# An antibody Fv against a DJ-1/PfpI domain-containing protein

Target sequence: MSKRILHVVTNVSEYKGIHRPTGLWLGELTHAYDEFEKQNYFQDIVSPLGGHSPIEPKSLERFVADASVLKRKNDPAFMQLLETTKKPSEINWQDYDVIYYTGGHGVMWDFLDNAELQDITKNIYEKGGMV

Starting Fv: VH: QVQLQQSGAELVKPGASVKLSCKASGYTFTSNDMYWVKQRPGQGLEWIGEIDPKYGDTNFNEKFKSKATLTVDKSSSTAYMQLSSLTSEDSAVYYCTRDAAFDYWGQGTLVTVSA VL: DIQMTQSPASLSVSVGETVTITCRASENIYYSLAWYQQKQGKSPQLLVYAASKLADGVPSRFSGSGSGTQYSLKINSLQSEDFGSYYCQHQDRYSVTFGGGTKLEIK

Structure prediction before any mutation:
Amino acid sequence: MSKRILHVVTNVSEYKGIHRPTGLWLGELTHAYDEFEKQNYFQDIVSPLGGHSPIEPKSLERFVADASVLKRKNDPAFMQLLETTKKPSEINWQDYDVIYYTGGHGVMWDFLDNAELQDITKNIYEKGGMV
Amino acid sequence: QVQLQQSGAELVKPGASVKLSCKASGYTFTSNDMYWVKQRPGQGLEWIGEIDPKYGDTNFNEKFKSKATLTVDKSSSTAYMQLSSLTSEDSAVYYCTRDAAFDYWGQGTLVTVSA
Amino acid sequence: DIQMTQSPASLSVSVGETVTITCRASENIYYSLAWYQQKQGKSPQLLVYAASKLADGVPSRFSGSGSGTQYSLKINSLQSEDFGSYYCQHQDRYSVTFGGGTKLEIK
């Protein structure tokens, strides 16, 4: 039975109290994306504002970036998904079995302040999906 | 020709503070994070924290968050670590090392905390 | 946090023998694992990064392998200069973790 996965990525490249550029830690997305792709799951990417998701530069450093990161970074079709992320208003939560947040412990403030994403997450959880 | 030259050995009393230095040469100081590692005599390696010399941002092992303070001086290409409220548990060799791969290491600074 | 369990803690072996040291991560670390050598009284030196890539100048008798949660360093035909301590290391966005180390001694 194929599943549909909704990945959440950040729109912010700056964070309060952090002076260096921040953003999506690319490996956190690509590791999950690779695993779900092996299962032939459908995958969409959403961000709080839609559109461009900036990548944290440190996540691309030679000794940090692994094979999964390098494969996806060098794939123009995949990178285009990060330029054209969906808005929460475009998401029908009924279509998704899993919602997957990058960054783990709520590192990105723009996730915490987005009521539409919170509603989507709640609805997926309440229908028995995974969060 | 990358070199990390650390300051000399320190003999200090319990409760004192000490400030260790790590002078970088042979590369652009602001291009790589600087990491600090602790090694007690006859024991393994323990990550203390890291500093981004371009922006000053730091990240710490929680164990050392109240013990260590990391700073840099860009004009002298020097990283510093201050250790506060020293106890015998702080007696160790302290290394600075460059980049996420730890590709270059300083020679280490021995800190001995003795009454 | 990811924990790294390194084994064995020590080995007593002769020159010319083949040695394998292992490191187990508490979760998949996607080849993000390095190996370091530390000779007595010296700073650690990078041997292997990205699980299997040899650092510049490292003899080919050293090799790294593994995937998922299980990684190994192999030393073929041990030389006298290979005695010392060995550490695995993983890092992610939040932390750096070393294995407990393996002391390699002359038998």
């Amino acid at each position: 039975m194929s599943k549909r996965i909704l990945h959440v990525v950040t729109n912010v490249s700056e964070y309060k109290g952090i002076h260096r550029p921040t953003g999506l830690w690319l490996g956190e997305l690509t590791h999950a994306y690779d695993e779900f792709e092996k299962q032939n799951y459908f995958q969409d990417i959403v961000s709080p504002l839609g559109g461009h998701s900036p990548i944290e530069p440190k996540s691309l450093e030679r000794f940090v970036a692994d094979a999964s990161v390098l494969k996806r970074k060098n794939d123009p079709a995949f990178m285009q998904l990060l330029e054209t992320t969906k808005k929460p208003s475009e998401i029908n939560w009924q279509d998704y079995d899993v919602i997957y947040y990058t960054g783990g412990h709520g590192v990105m403030w723009d996730f915490l302040d987005n009521a539409e994403l919170q509603d989507i997450t709640k609805n997926i959880y309440e229908k028995g999906g995974m969060v | 020709q990358v070199q990390l030259q650390q300051s000399g050995a320190e003999l200090v009393k319990p409760g004192a503070s000490v400030k260790l230095s790590c002078k970088a040469s042979g590369y652009t100081f602001t291009s790589n994070d600087m990491y600090w590692v602790k090694q007690r005599p006859g024991q393994g390696l323990e990550w203390i924290g890291e500093i981004d010399p371009k922006y000053g941002d730091t990240n710490f092992n929680e164990k050392f968050k109240s013990k260590a303070t990391l700073t840099v001086d860009k004009s002298s290409s020097t990283a510093y670590m201050q250790l506060s409220s020293l106890t015998s548990e702080d007696s160790a060799v302290y290394y600075c090392t460059r980049d996420a791969a730890f590709d270059y290491w300083g020679q280490g600074t021995l800190v001995t905390v003795s009454a | 946090d990811i924990q790294m369990t390194q084994s064995p803690a020590s080995l007593s072996v002769s020159v010319g023998e083949t040695v394998t040291i292992t490191c187990r991560a508490s979760e998949n670390i996607y080849y993000s694992l390095a190996w370091y050598q530390q000779k007595q009284g010296k700073s650690p030196q990078l041997l292997v990064y990205a699980a299997s890539k040899l650092a510049d100048g490292v003899p080919s008798r050293f090799s790294g392998s593994g995937s998922g949660t299980q990684y190994s360093l192999k030393i073929n035909s041990l030389q006298s200069e290979d005695f010392g301590s060995y550490y695995c290391q993983h890092q992610d966005r939040y932390s750096v973790t070393f294995g407990g180390g393996t002391k390699l001694e002359i038998k």

The site on this DJ-1/PfpI domain-containing protein is mostly loops. Target residues Y15 to W25 face heavy-chain CDR-H2 and light-chain CDR-L3, next to helical E28 and H31. Another stretch presents E56, K58, E61, R62 and F63, mixing charges with an aromatic ring. Numbering runs sequentially along each chain and follows no antibody scheme.

All structures and binding changes here are computed, and none is measured in the lab. Each variant is compared with the working design, the best one up to that point.

## CDR-H2, CDR-H3 and the light-chain loops

According to the prediction, the variant with heavy-chain D57→Y and D103→Y and light-chain Y30→N binds far better than the starting Fv. Heavy-chain position 57 trades hydrogen bonds to target H19 and R20 for a ring lying against Y15, I18 and R20. Heavy-chain position 103, previously without a steady contact, reaches target F63. Light-chain N30 hydrogen-bonds to target H31 and the G27 backbone, where tyrosine only rested against H31.

The pose also shifts: light-chain Y31 meets target H31, light-chain L46 meets F63, and the heavy-chain A100 backbone bonds to E61, while light-chain R93 loses its salt bridge to E28. Covering nonpolar surface with rings plausibly helps, but the credit is shared. All three mutations enter the working design.

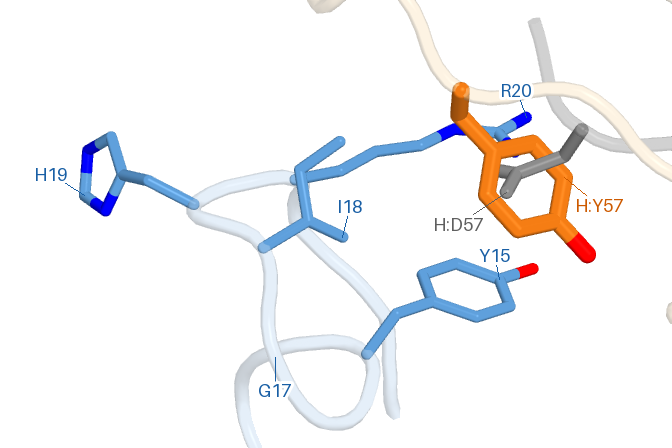
Heavy-chain D57→Y beside target Y15, I18, H19 and R20, with the old side chain gray, the new one orange and the target blue. Each close-up shows one of several predicted models, with close polar atoms joined by dashes; the text goes by what most predictions agree on, which may be fewer bonds.

In this binder, heavy-chain D99→G with light-chain D92→N boosts predicted binding. Heavy-chain D99 sits close to target E61, and glycine removes that pairing of negative charges while hardly touching the target. Light-chain position 92 gives up a hydrogen bond and close contact with target H105 and now just grazes W25. Relief of repulsion is the likelier explanation, though the mutations are not separated. Both are kept.

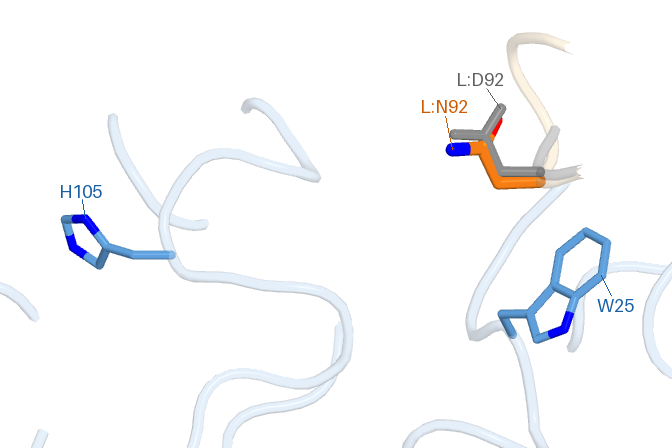
Light-chain D92→N with target W25 and H105.

## Around the target's Y15–P21 loop

Versus the working design, the variant with heavy-chain Y55→Q and Y57→H and light-chain N30→Q is probably a much weaker binder. No reliable pose emerges, so only the old contacts can be read. Heavy-chain Y55 covers target H19, R20 and P21, and Y57 covers Y15, I18 and R20; smaller, more polar replacements may cover this loop poorly. Glutamine may also overreach the hydrogen bonds that light-chain N30 makes at this stage to target G27, E28 and H31.

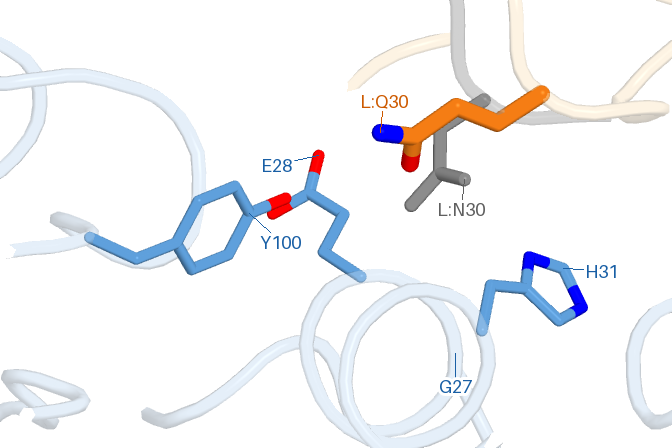
Light-chain N30→Q with target G27, E28, H31 and Y100.

Binding with heavy-chain Y55→K and Y57→D and light-chain Y94→F is expected to be far worse, and the model cannot place the Fv with confidence. Both CDR-H2 rings give way to charges, with lysine at a position bordering target R20. Phenylalanine lacks the hydroxyl that presumably bonds light-chain Y94 to the target's V107 backbone. The starting Fv docks with heavy-chain D57, so that reversal alone is an unlikely explanation for the lost pose.

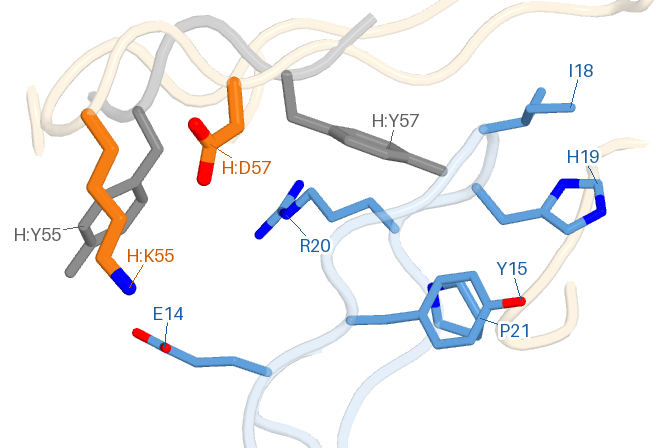
Heavy-chain Y57→D and Y55→K along target Y15, I18, H19, R20 and P21.

Modeling suggests that, with heavy-chain N32→A and Y55→W and light-chain Y94→S, the binder loses affinity. Tryptophan keeps the tyrosine's contacts with target H19, R20 and P21, so another aromatic seems to fit. The shortened side chains lose steady contact, removing the hydrogen bonds from heavy-chain N32 to target E61 and from light-chain Y94 to the V107 backbone. Those losses may account for the decline.

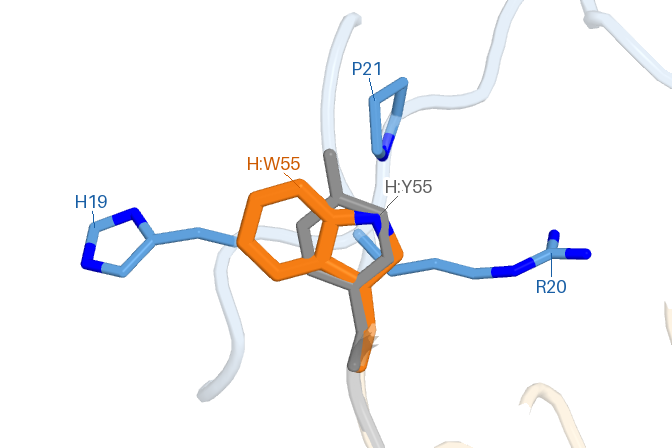
Heavy-chain Y55→W with target H19, R20 and P21.

## The charged residues R20, E56, K58 and E61

Swap in heavy-chain G99→R and light-chain Y31→R, and the Fv is predicted to end up a far weaker binder, with no dependable pose. An arginine near target E61 looks complementary, but it may need more room than glycine occupies. The other arginine removes the ring resting on target H31, so either mutation could be responsible.

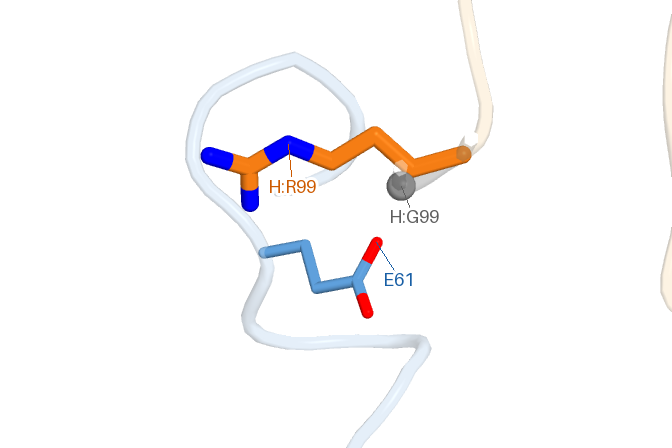
Heavy-chain G99→R near target E61.

By the prediction, the variant with heavy-chain D33→T and light-chain R93→S and Y94→R binds far worse, and its placement is uncertain. Heavy-chain D33 forms salt bridges with target R20 and K58, which neutral threonine cannot do. Light-chain R93 lies against target Y15 and W25, hydrogen-bonds to T22 and the G23 backbone, and pairs with E56. Serine has neither that reach nor that charge. An arginine next door, replacing the tyrosine bonded to target V107, does not rescue the combination.

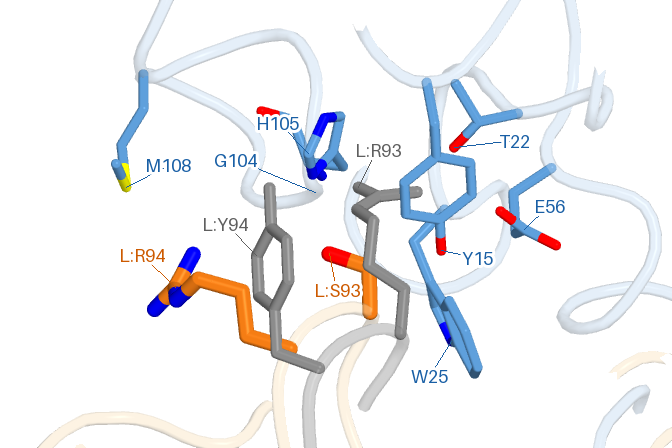
Light-chain R93→S and Y94→R among target Y15, T22, W25, E56 and H105.

Together, heavy-chain D33→G and Y35→K sharply reduce modeled binding and leave no trustworthy pose. Both original residues engage target K58, through a salt bridge and a hydrogen bond respectively, and the aspartate also pairs with R20. Removing the acid and adding a lysine probably makes this part of the Fv repel the basic patch.

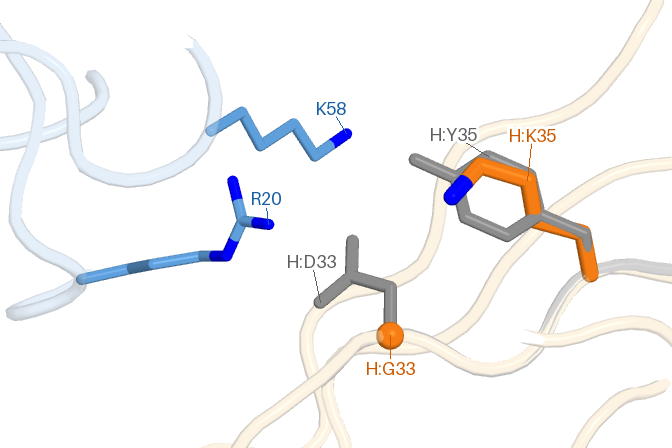
Heavy-chain D33→G and Y35→K laid onto the working design's pose, with target R20 and K58.

Against the working design, the variant with heavy-chain E50→Y and light-chain Q91→Y is probably the stronger binder. Heavy-chain position 50 surrenders its salt bridge with target K58, and the tyrosine only brushes R20 and K58. Light-chain position 91 goes from no steady contact to a ring nestled against target W25 and V64.

Nearby, heavy-chain D33 settles against target K58, while light-chain R93 presses against E56 and bonds to K58 through its backbone. The hydrogen bonds from light-chain N30 to target G27 and from light-chain Y94 to V107 disappear. The new hydrophobic contact may outweigh these losses, and K58 still has an acidic partner. Both mutations are carried forward.

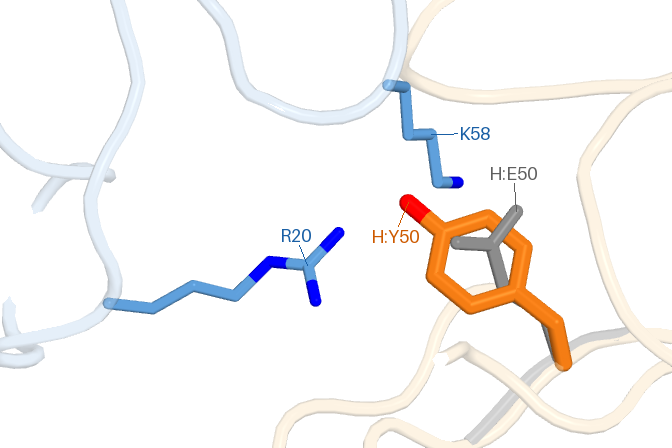
Heavy-chain E50→Y with target R20 and K58.

## The target's K58–F63 stretch

With heavy-chain Y103→L and light-chain D56→H, predicted binding is likely far poorer. Leucine still touches target F63, but histidine loses the salt bridge to R62 and finds no steady replacement. Light-chain Y94 regains its bond to target V107, yet other contacts drop out: heavy-chain Y57 with R20, light-chain N30's hydrogen bond to E28, and light-chain R93 with Y15. The missing charge pair and the missing ring may both contribute.

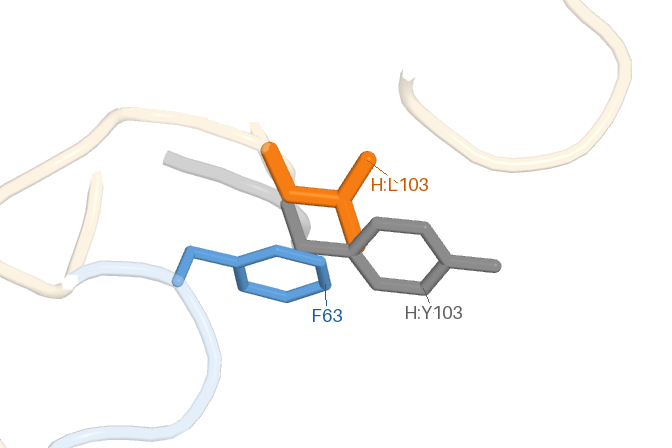
Heavy-chain Y103→L beside target F63.

The model suggests that heavy-chain Y35→D and A100→F with light-chain R93→N cost much of the affinity, and it settles on no convincing pose. Aspartate could complement target K58 but may be too short to replace the tyrosine's hydrogen bond. Phenylalanine adds bulk where the heavy-chain A100 backbone bonds to target E61. Asparagine cannot supply the arginine's salt bridge to target E56 and is unlikely to span Y15 and W25.

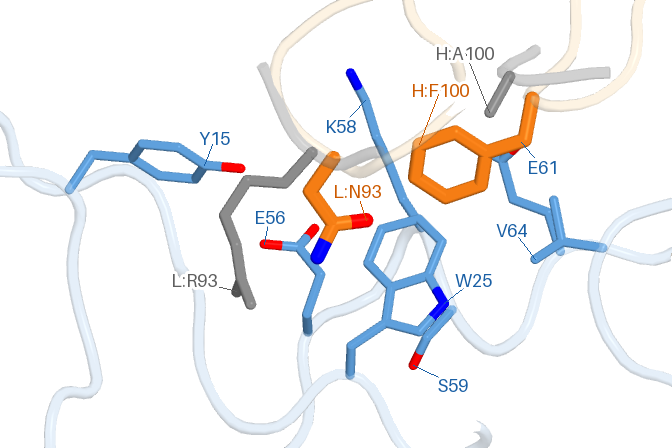
Light-chain R93→N and heavy-chain A100→F laid onto the working design's pose, near target Y15, W25, E56, K58 and E61.

Introduce heavy-chain D33→G and light-chain D56→S, and the computed result is a far weaker binder without a well-defined pose. These mutations remove the acids paired with target R20 and K58 on the heavy-chain side and R62 on the light-chain side. Every variant lacking heavy-chain D33 so far loses its pose, which suggests an anchoring role, although another mutation always accompanies the change.

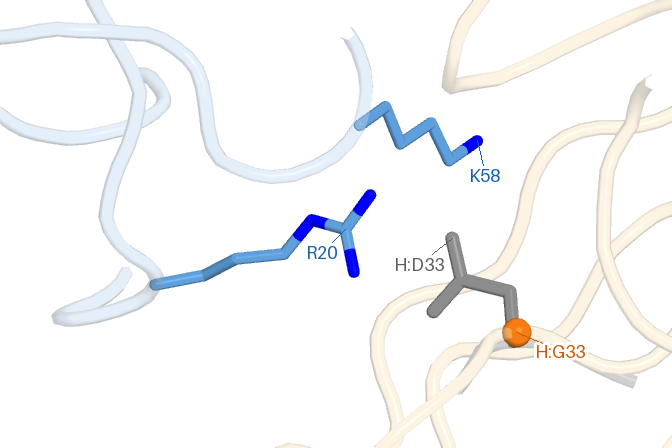
Heavy-chain D33→G laid onto the working design's pose, with target R20 and K58.

## CDR-H3 and the light-chain contacts around W25 and E28

The prediction has the variant with heavy-chain G99→A and Y103→T binding far worse. Alanine, like glycine, scarcely reaches target E61, and threonine still meets F63. Farther off, light-chain R93 loses close packing with target Y15 and E56, and light-chain Y94 leaves Y15. The local contacts do not explain so large a drop; a smaller surface against F63 or an altered CDR-H3 shape might.

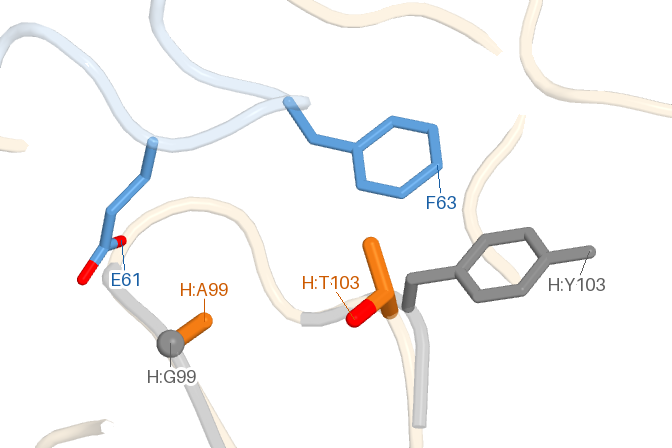
Heavy-chain Y103→T and G99→A with target E61 and F63.

In this Fv, heavy-chain G99→H with light-chain N30→Y and R93→W greatly reduces predicted binding. Each new ring finds a partner. Histidine reaches target F63, and tyrosine contacts E28 and bonds to Y100 in place of asparagine's bonds to E28 and H31. Tryptophan lies against target W25, E28 and G103 to H105, bonding to the G104 backbone. However, the arginine's links to target T22, G23, E56 and K58 vanish, and light-chain Y91 and Y94 lose W25 and Y15 respectively. Added packing apparently cannot replace that network.

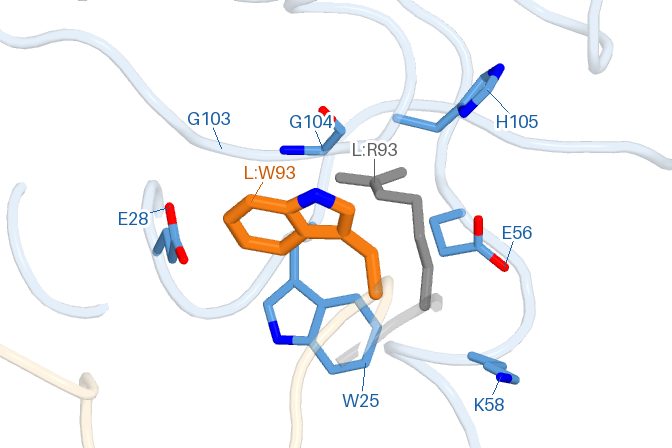
Light-chain R93→W among target W25, E28, E56, K58 and G103 to H105.

Compared with the working design, the variant with heavy-chain Y103→N and light-chain N30→Y probably binds far more weakly. Heavy-chain N103 still touches target F63, with a smaller, polar surface. Light-chain Y30 again exchanges the bonds to target E28 and H31 for one to Y100, and light-chain R93 loses Y15 and T22. Both mutations remove residues gained in the first variant, and their effects cannot be separated.

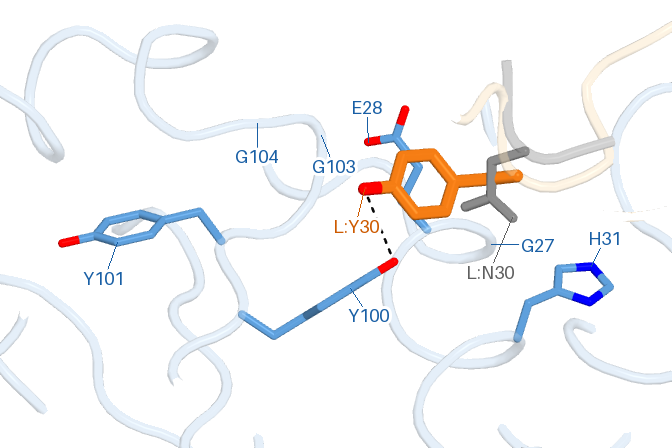
Light-chain N30→Y with target G27, E28, H31 and Y100.

## The assembled interface

The best design overall carries heavy-chain E50→Y, D57→Y, D99→G and D103→Y with light-chain Y30→N, Q91→Y and D92→N. It has a confidently modeled interface and is predicted to bind far better than the start.

Final Fv: VH: QVQLQQSGAELVKPGASVKLSCKASGYTFTSNDMYWVKQRPGQGLEWIGYIDPKYGYTNFNEKFKSKATLTVDKSSSTAYMQLSSLTSEDSAVYYCTRGAAFYYWGQGTLVTVSA VL: DIQMTQSPASLSVSVGETVTITCRASENINYSLAWYQQKQGKSPQLLVYAASKLADGVPSRFSGSGSGTQYSLKINSLQSEDFGSYYCQHYNRYSVTFGGGTKLEIK

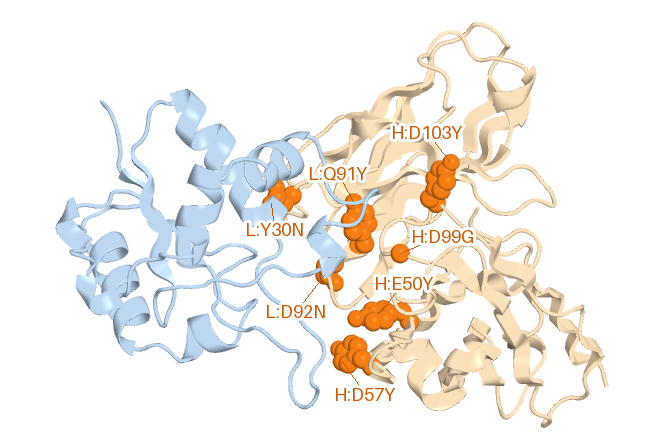
The final complex, with the target pale blue, the Fv pale orange and side chains that differ from the start as orange spheres.

Because mutations always come in groups, preferences at single positions are inferences. The predictions favor acids facing the target's basic residues: heavy-chain D33 at R20 and K58, supported by heavy-chain Y35 and D52, and light-chain D56 at R62. They also favor light-chain R93, long and positive enough to join target Y15, T22, W25 and E56.

Around these charges, the predictions favor aromatics at heavy-chain 55 and 57 over the target's Y15–P21 loop, at heavy-chain 103 against F63, and at light-chain 91 against W25 and V64. Target E28 and H31 appear best served by a short hydrogen-bonding side chain at light-chain 30, with light-chain Y31 alongside.

The predictions argue against an acid or added bulk at heavy-chain 99 near target E61, positive charge facing K58, and shrinking the ring against F63. They also disfavor trading away heavy-chain D33 or light-chain R93, even for a residue that makes new contacts.